# Reshaping a nanobody against UPF0260 protein CMQ38_10240

The starting design was a nanobody (VHH) modelled against UPF0260 protein CMQ38_10240 from Gammaproteobacteria, possibly just one domain of it. All structures and effects described here came from computation, not from experiment.

Target sequence: MANEMNKTEAFWKTTALESMSREQWESLCDGCGKCCLHKLEDEDSGEIAYTRVICRYFEESSCRCQVYSERKKRVPDCVVLRPDNLQSLPWMPETCAYRLLYEGKDLPAWHPLLTGDHQAIHEAGNTVTGKVISEEFVHEDGFEEHVVKWVN

Starting nanobody, numbered sequentially like the target rather than by an antibody scheme: QVQLVESGGGLVQAGDSLRLSCAASGRTLSGYITAWFRQAPGKEREFVAAIDGRGGYTYYADSVRGRFTISKDNAKNTVNLRMNSLKSEDTAIYYCAARESRLITGFGNPEYYGYWGQGTQVTVSS

Folding the sequences together gives this model.
Amino acid sequence: MANEMNKTEAFWKTTALESMSREQWESLCDGCGKCCLHKLEDEDSGEIAYTRVICRYFEESSCRCQVYSERKKRVPDCVVLRPDNLQSLPWMPETCAYRLLYEGKDLPAWHPLLTGDHQAIHEAGNTVTGKVISEEFVHEDGFEEHVVKWVN
Amino acid sequence: QVQLVESGGGLVQAGDSLRLSCAASGRTLSGYITAWFRQAPGKEREFVAAIDGRGGYTYYADSVRGRFTISKDNAKNTVNLRMNSLKSEDTAIYYCAARESRLITGFGNPEYYGYWGQGTQVTVSS
Repeated sequence: MANEMNKTEAFWKTTALESMSREQWESLCDGCGKCCLHKLEDEDSGEIAYTRVICRYFEESSCRCQVYSERKKRVPDCVVLRPDNLQSLPWMPETCAYRLLYEGKDLPAWHPLLTGDHQAIHEAGNTVTGKVISEEFVHEDGFEEHVVKWVN
Repeated sequence: QVQLVESGGGLVQAGDSLRLSCAASGRTLSGYITAWFRQAPGKEREFVAAIDGRGGYTYYADSVRGRFTISKDNAKNTVNLRMNSLKSEDTAIYYCAARESRLITGFGNPEYYGYWGQGTQVTVSS
């Protein structure tokens, strides 16, 4: 029903990632907050592990970055997703719309573009809301104890 | 404990290249995330580049991406910064920093680094 909108409204199925308008590109983000989580590299395997420790500028109540337009200025190591850098970001969550579309896959049923409802992702349990602690409260030596398995 | 010593700074002209080196002693850098920061007079210390302990991930500030290359030489226990196409805006004291952490995010935050060199001056004349 909502996901059966007319063809022009289902742009993510027909528009190449590199051809999307800024508005189309930004609308792909579901607000999950997972990309704002701090990450560790496993010493033995080299695999990336997520922690529940989140960037100090992430506002949990709104699932928004408080400094979004200035995020690279305020957080120099913040990754800005672009069509040309998706293949080089192996840490991207499996549920991230940018990763899914890059891999030729469909959006999850709870995605705001399909449901028209930004609460559906919360009801599906796919946001960081209620699961994180700000980096402000974690000592530099304390990140490893916050590794989690719920980020997919 | 690790001690860090930077070298390779100097006076060059715009458009030139320069190679900085950070030599570590006390411990191998294989267990450390190593970064370069720089500080121009009257400005805050800013992130330049970082490389993780295994050397698999490198990170760059937007202002240097495509011009600077960070690399790690485990045999010499050094981290190097190759700086090409230098601009007057690159003039600064360059600091090597390291942290004993597997954290591959937050590498642009100087508060996360416990070990610092004394710095090496890079001056780019126009």

The binder's CDR3 lay along the target's His38 to Glu41, with Arg102 and Ile104 pairing backbone to backbone with that stretch. The loop also reached target Asp77, Arg56, Glu140 and Phe143, while CDR2 sat beside target Glu41 and Glu43. Each candidate was built from, and compared with, the best design so far, called the reference.

## CDR3 and the surface around target Phe143

The first candidate combined Ile33Tyr in CDR1 with Tyr112Trp in CDR3. Ile33 had no steady target contact, while Tyr112 rested against the target's Glu140 and Phe143. Predicted affinity increased, and the pair became the reference. Trp112 kept both contacts and added target Glu135, binder Ile104 picked up target Glu41, and Tyr33 found no steady partner. The broader ring may have covered the patch better, although neither change was tried alone.

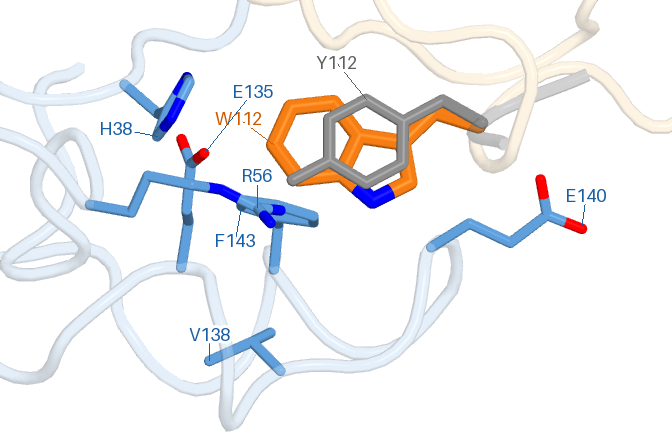
Tyr112Trp near target Glu135, Glu140 and Phe143, with the old side chain gray, the new one orange and target residues blue. In every panel, a dashed line is a polar contact in that particular model; only those that persist from model to model count as bonds in the text.

Arg102His was next paired with Trp112Lys. Arg102 had hydrogen-bonded to the backbone of target Glu41 and leaned on Glu43, and Trp112 had covered the patch just described. The result was a large predicted loss. No reliable pose emerged, so the damage could not be divided between the two positions.

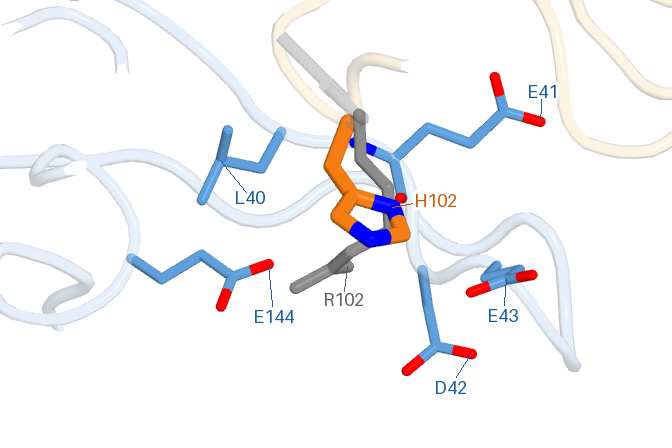
Arg102His beside target Leu40, Glu41, Glu43 and Glu144.

Trp112Ala, on its own, removed the ring lying on target Glu135, Glu140 and Phe143. Computed binding fell steeply, and again the nanobody could not be placed with confidence. A methyl group covers little of what an indole can, which suggested that this contact helped anchor the loop.

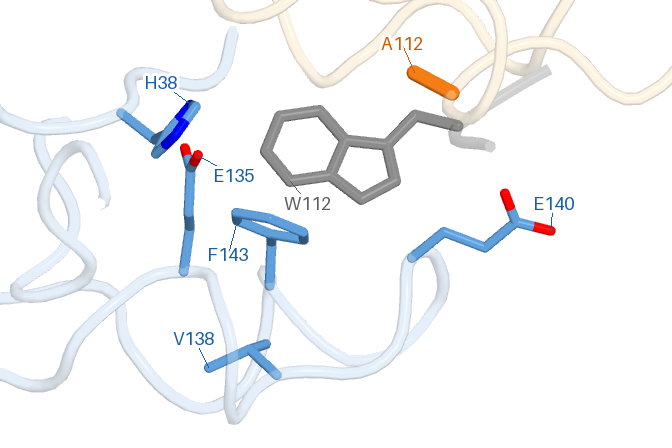
Trp112Ala with target Glu135, Glu140 and Phe143.

Elsewhere in CDR3, Phe107Leu replaced a ring that rested on target Asp77. Predicted affinity was essentially unchanged, and the reference stood. Leu107 still touched Asp77 and added a backbone hydrogen bond to it, while salt bridges from binder Arg54 to target Glu41 and binder Glu111 to target Arg56 disappeared. Aromaticity seemed dispensable here.

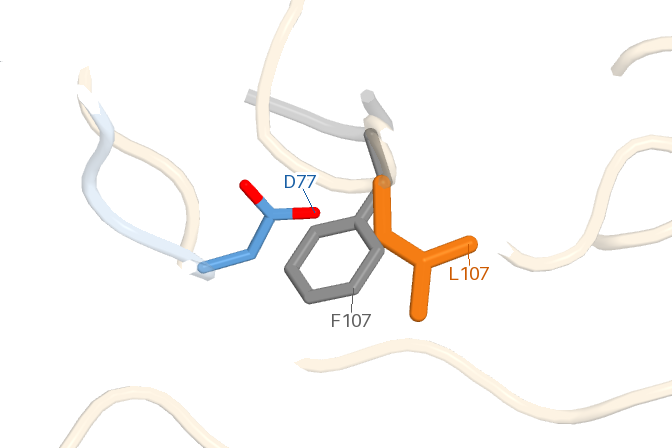
Phe107Leu next to target Asp77.

Leu103Ile rearranged a side chain nestled among the target's His38, Leu40 and Phe143. Computed binding went down. Ile103 kept Leu40 and Phe143 but traded His38 for Glu140, which binder Trp112 no longer touched. As the two residues are isomers, the cost probably came from shape, with isoleucine branching closer to the backbone.

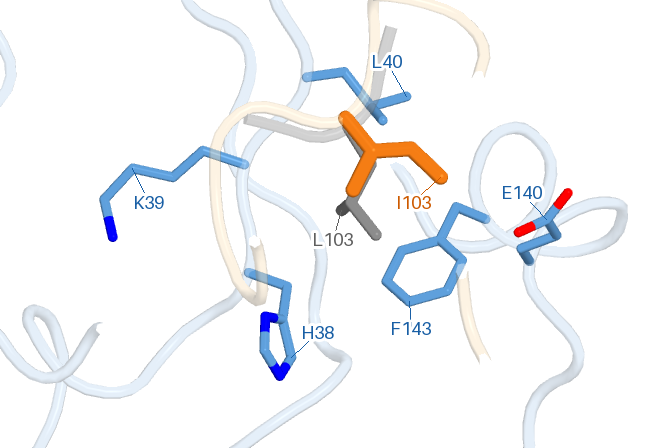
Leu103Ile among target His38, Leu40, Glu140 and Phe143.

Trp112Glu put an acid in place of the ring against target Glu135, Glu140 and Phe143. Predicted affinity decreased sharply, leaving no dependable pose. Besides giving up the broad packing surface, the change probably brought a negative charge too close to the target's glutamates.

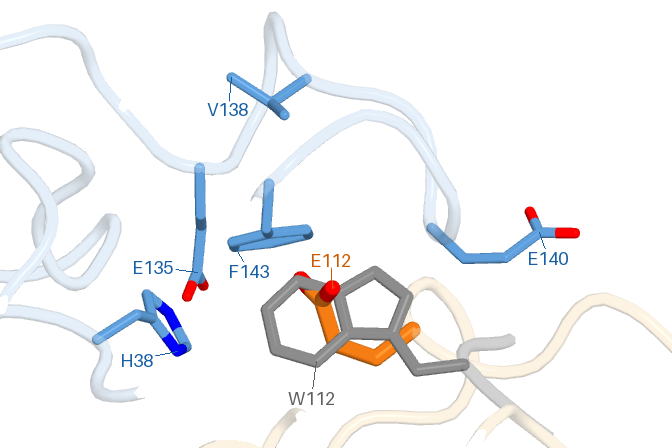
Trp112Glu facing target Glu135, Glu140 and Phe143.

## CDR2, CDR3 and the target's acidic surfaces

Tyr57Arg in CDR2 arrived together with Gly108Ala in CDR3. In the reference, Tyr57 only grazed target Ser88, and Gly108 only grazed Asp77. This brought a predicted gain, and both changes were carried forward. Ala108 packed against target Pro76 and Asp77, while Arg57 lightly touched Glu41. In the binder's framework, Phe47 left target Pro76, and Arg65 was no longer near the like charge of target Lys72. The added methyl, the added charge or the eased repulsion could each have helped.

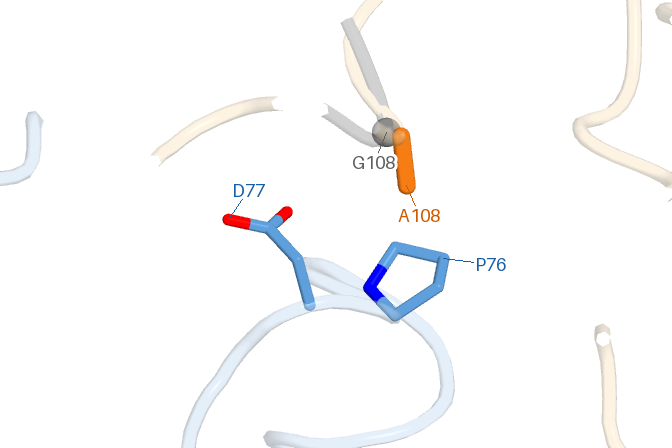
Gly108Ala beside target Pro76 and Asp77.

Asp52Phe altered a CDR2 residue with no steady target contact in the reference. Computed binding went up, making this the new reference. Phe52 had no steady contact either. Binder Tyr33 gained a hydrogen bond to target Glu41, while binder Arg102 lost its Leu40 packing, its Glu144 salt bridge and a hydrogen bond to the Glu41 backbone. The contacts did not clearly explain the gain. Removing an acid may have helped, since Asp52 had sat near target Glu41 in the starting design.

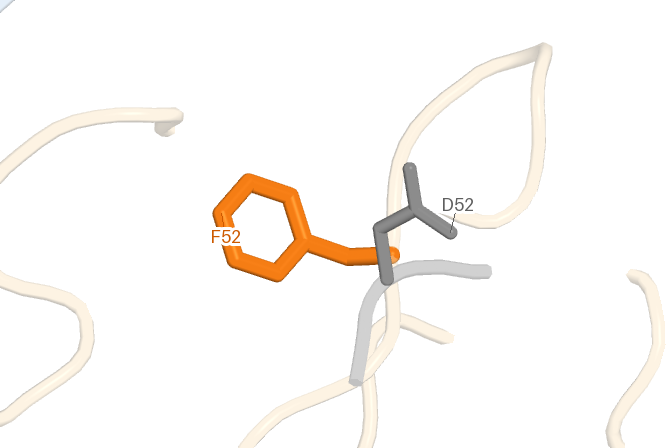
Asp52Phe, with no target residue close enough to be drawn.

Another candidate carried Leu103Met and Gly114Asn. Leu103 sat against target His38, Leu40 and Phe143, and Gly114 just brushed Glu140. A large predicted loss followed. Yet both new residues kept the same partners, so the contacts offered no explanation. Methionine's flexibility or a backbone need for glycine might have been responsible.

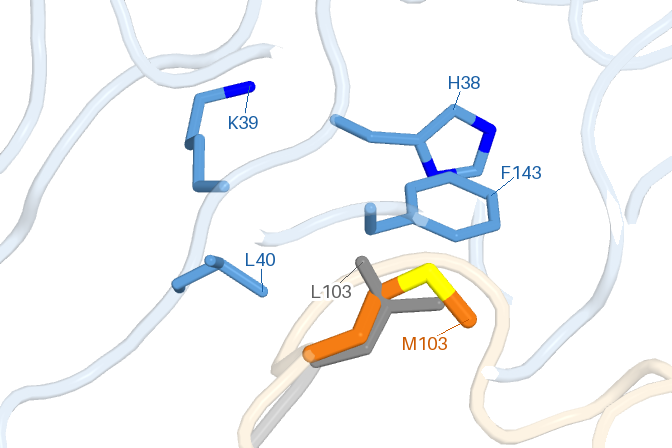
Leu103Met among target His38, Leu40 and Phe143.

Arg54Leu was combined with Phe107Ile. By now Arg54 hydrogen-bonded to the backbone of target Asp44 and Ser45, and Phe107 still lay on Asp77. Predicted affinity dropped heavily. The pose shifted, leaving Leu54 and Ile107 in only glancing contact with target Glu43 and Asp77, respectively. Binder Ser30 and Gly31 gained hydrogen bonds to Glu43, but the binder's Glu111 lost target Arg56 and its Trp112 lost Glu135. Leucine's side chain cannot donate hydrogen bonds as arginine's does, though Ile107 may have shared the blame.

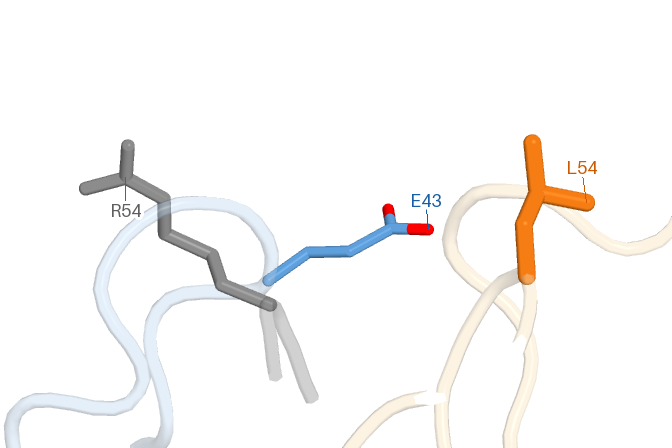
Arg54Leu near target Glu43, with the old binder laid onto the new pose.

## The strand at target Lys39 and its surroundings

Arg57Leu and Ile104Asp were made together. Arg57 had by this point formed a salt bridge with target Glu41. Ile104 paired with the backbone of target Lys39 and packed against Lys39, Glu41 and Ile48. Computed binding went far down, and no trustworthy pose was found. Losing a positive charge and adding a negative one near Glu41 were both plausible causes, as was the loss of nonpolar packing.

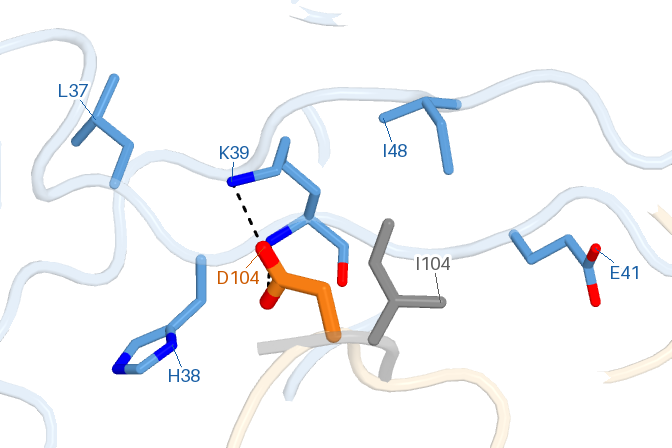
Ile104Asp beside target Lys39, Glu41 and Ile48.

Ile104Val trimmed one carbon from the same side chain, which touched target Lys39, Glu41 and Ile48. Predicted affinity held about level, and isoleucine was retained. Val104 no longer reached Ile48 but preserved the backbone pairing and the other packing, suggesting that the Ile48 contact contributed little.

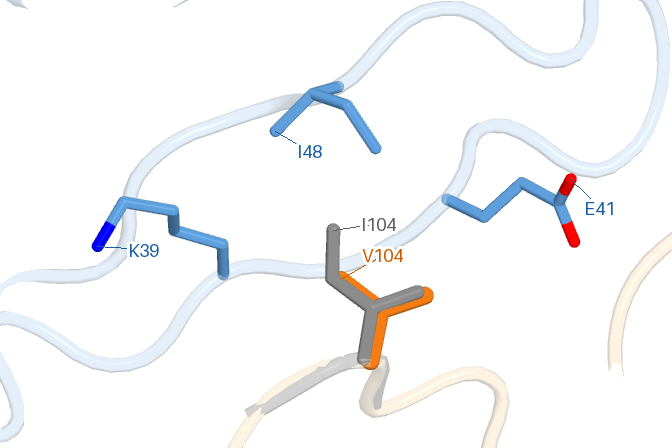
Ile104Val with target Lys39, Glu41 and Ile48.

Gly53Asn accompanied Trp112Arg. Gly53 made only faint contact with target Glu41, whereas Trp112 spanned Glu135, Glu140 and Phe143. The outcome was a predicted loss. Asn53 had no steady partner. Arg112 formed salt bridges with Glu135 and Glu140 but gave up Phe143, and binder Glu111 lost its bridge to target Arg56. Charge pairing may have only partly replaced the ring's packing, although the effect of Asn53 could not be separated.

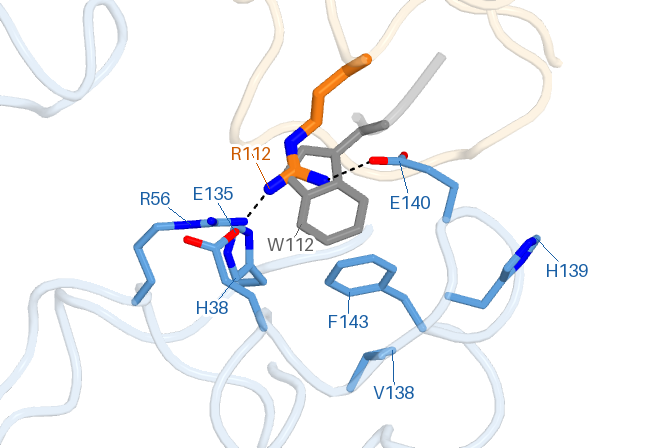
Trp112Arg near target Glu135, Glu140 and Phe143.

## CDR3 near target His38, Arg56 and Asp77

Ala108Leu and Glu111Gly changed an alanine tucked against target Pro76 and Asp77 and a glutamate salt-bridged to target Arg56. Predicted affinity decreased greatly. With no convincing pose to inspect, the cause remained open: leucine may have been too bulky, while glycine removed a charge pair and could have loosened the loop.

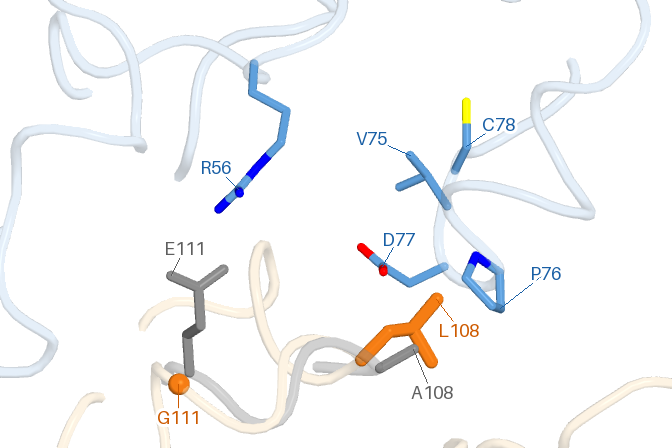
Ala108Leu and Glu111Gly near target Arg56, Pro76 and Asp77, with the variant laid onto the earlier design's pose.

Thr105Ser removed a single methyl group. Thr105 hydrogen-bonded to target His38 and the Lys39 backbone, and packed against both residues. The predicted loss was large. Ser105 kept both hydrogen bonds but stopped packing on Lys39, and new polar contacts from binder Arg102 and Phe107 did not compensate. The methyl probably filled space and held the hydroxyl in position, though the visible difference was small for such a drop.

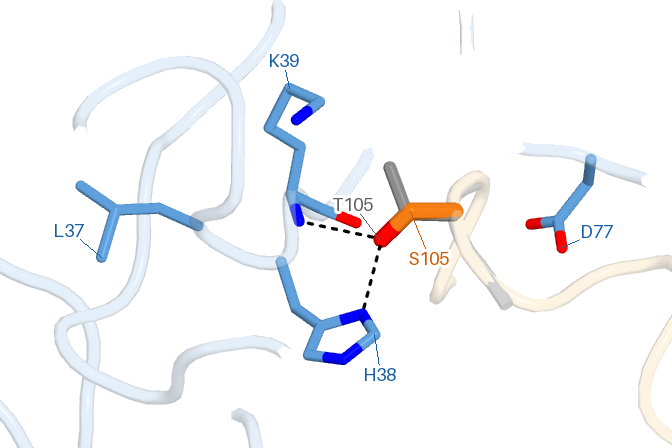
Thr105Ser beside target His38 and Lys39.

Phe107Lys exchanged the ring on target Asp77 for a long, positively charged side chain. Computed binding went up, and the candidate became the reference. Lys107 made both a salt bridge and a backbone hydrogen bond with Asp77. Binder Gly31 and Phe52 gained contacts with target Glu43, while binder Gly106 lost its bond to Asp77 and Ala108 its packing there. Leucine had made the same backbone bond without a predicted gain, so the complementary charge was the likelier cause.

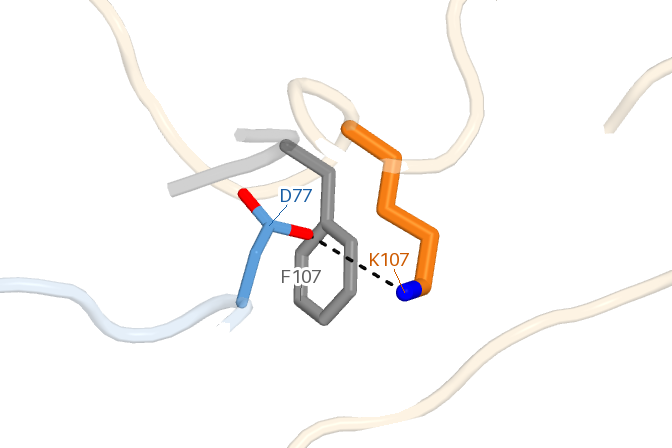
Phe107Lys next to target Asp77.

## The assembled interface

The best design overall carried Ile33Tyr, Asp52Phe, Tyr57Arg, Phe107Lys, Gly108Ala and Tyr112Trp. It showed a large predicted gain over the start, with a confidently modelled interface.

Final nanobody: QVQLVESGGGLVQAGDSLRLSCAASGRTLSGYYTAWFRQAPGKEREFVAAIFGRGGRTYYADSVRGRFTISKDNAKNTVNLRMNSLKSEDTAIYYCAARESRLITGKANPEWYGYWGQGTQVTVSS

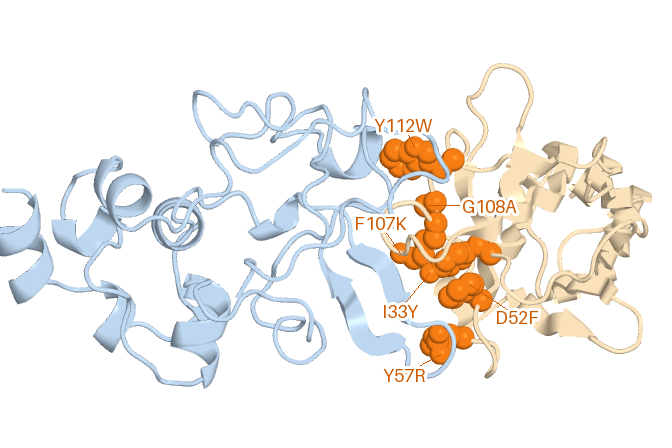
The final complex, with the target pale blue, the binder pale orange and side chains that differ from the start as orange spheres.

## What the target asked of a binder

The predictions favored a CDR3 paired with the backbone of target Lys39 and Glu41 and supported by closely fitting side chains. On the binder, that meant leucine at 103 against target His38, Leu40 and Phe143, isoleucine or valine at 104, and threonine at 105. Position 112 fared best with a large aromatic ring over target Glu135, Glu140 and Phe143.

Around this core, the predictions favored positive charge facing the target's acids, most clearly binder Lys107 at target Asp77. In the final model, binder Arg54, Arg57 and Arg102 bridged to target Asp44, Glu41 and Glu144, respectively, with binder Tyr33 and Phe52 also settling against Glu41. Binder Glu111 paired with target Arg56, and a small Ala108 fitted against target Pro76. Of these, only positions 107 and 52 were changed in isolation.

The predictions argued against alanine or glutamate at binder position 112, isoleucine at 103, serine at 105 and the original aspartate at 52. Less directly, since the changes came in pairs, they discouraged removing the interface arginines, placing an acid at 104, or enlarging Ala108 while dropping Glu111.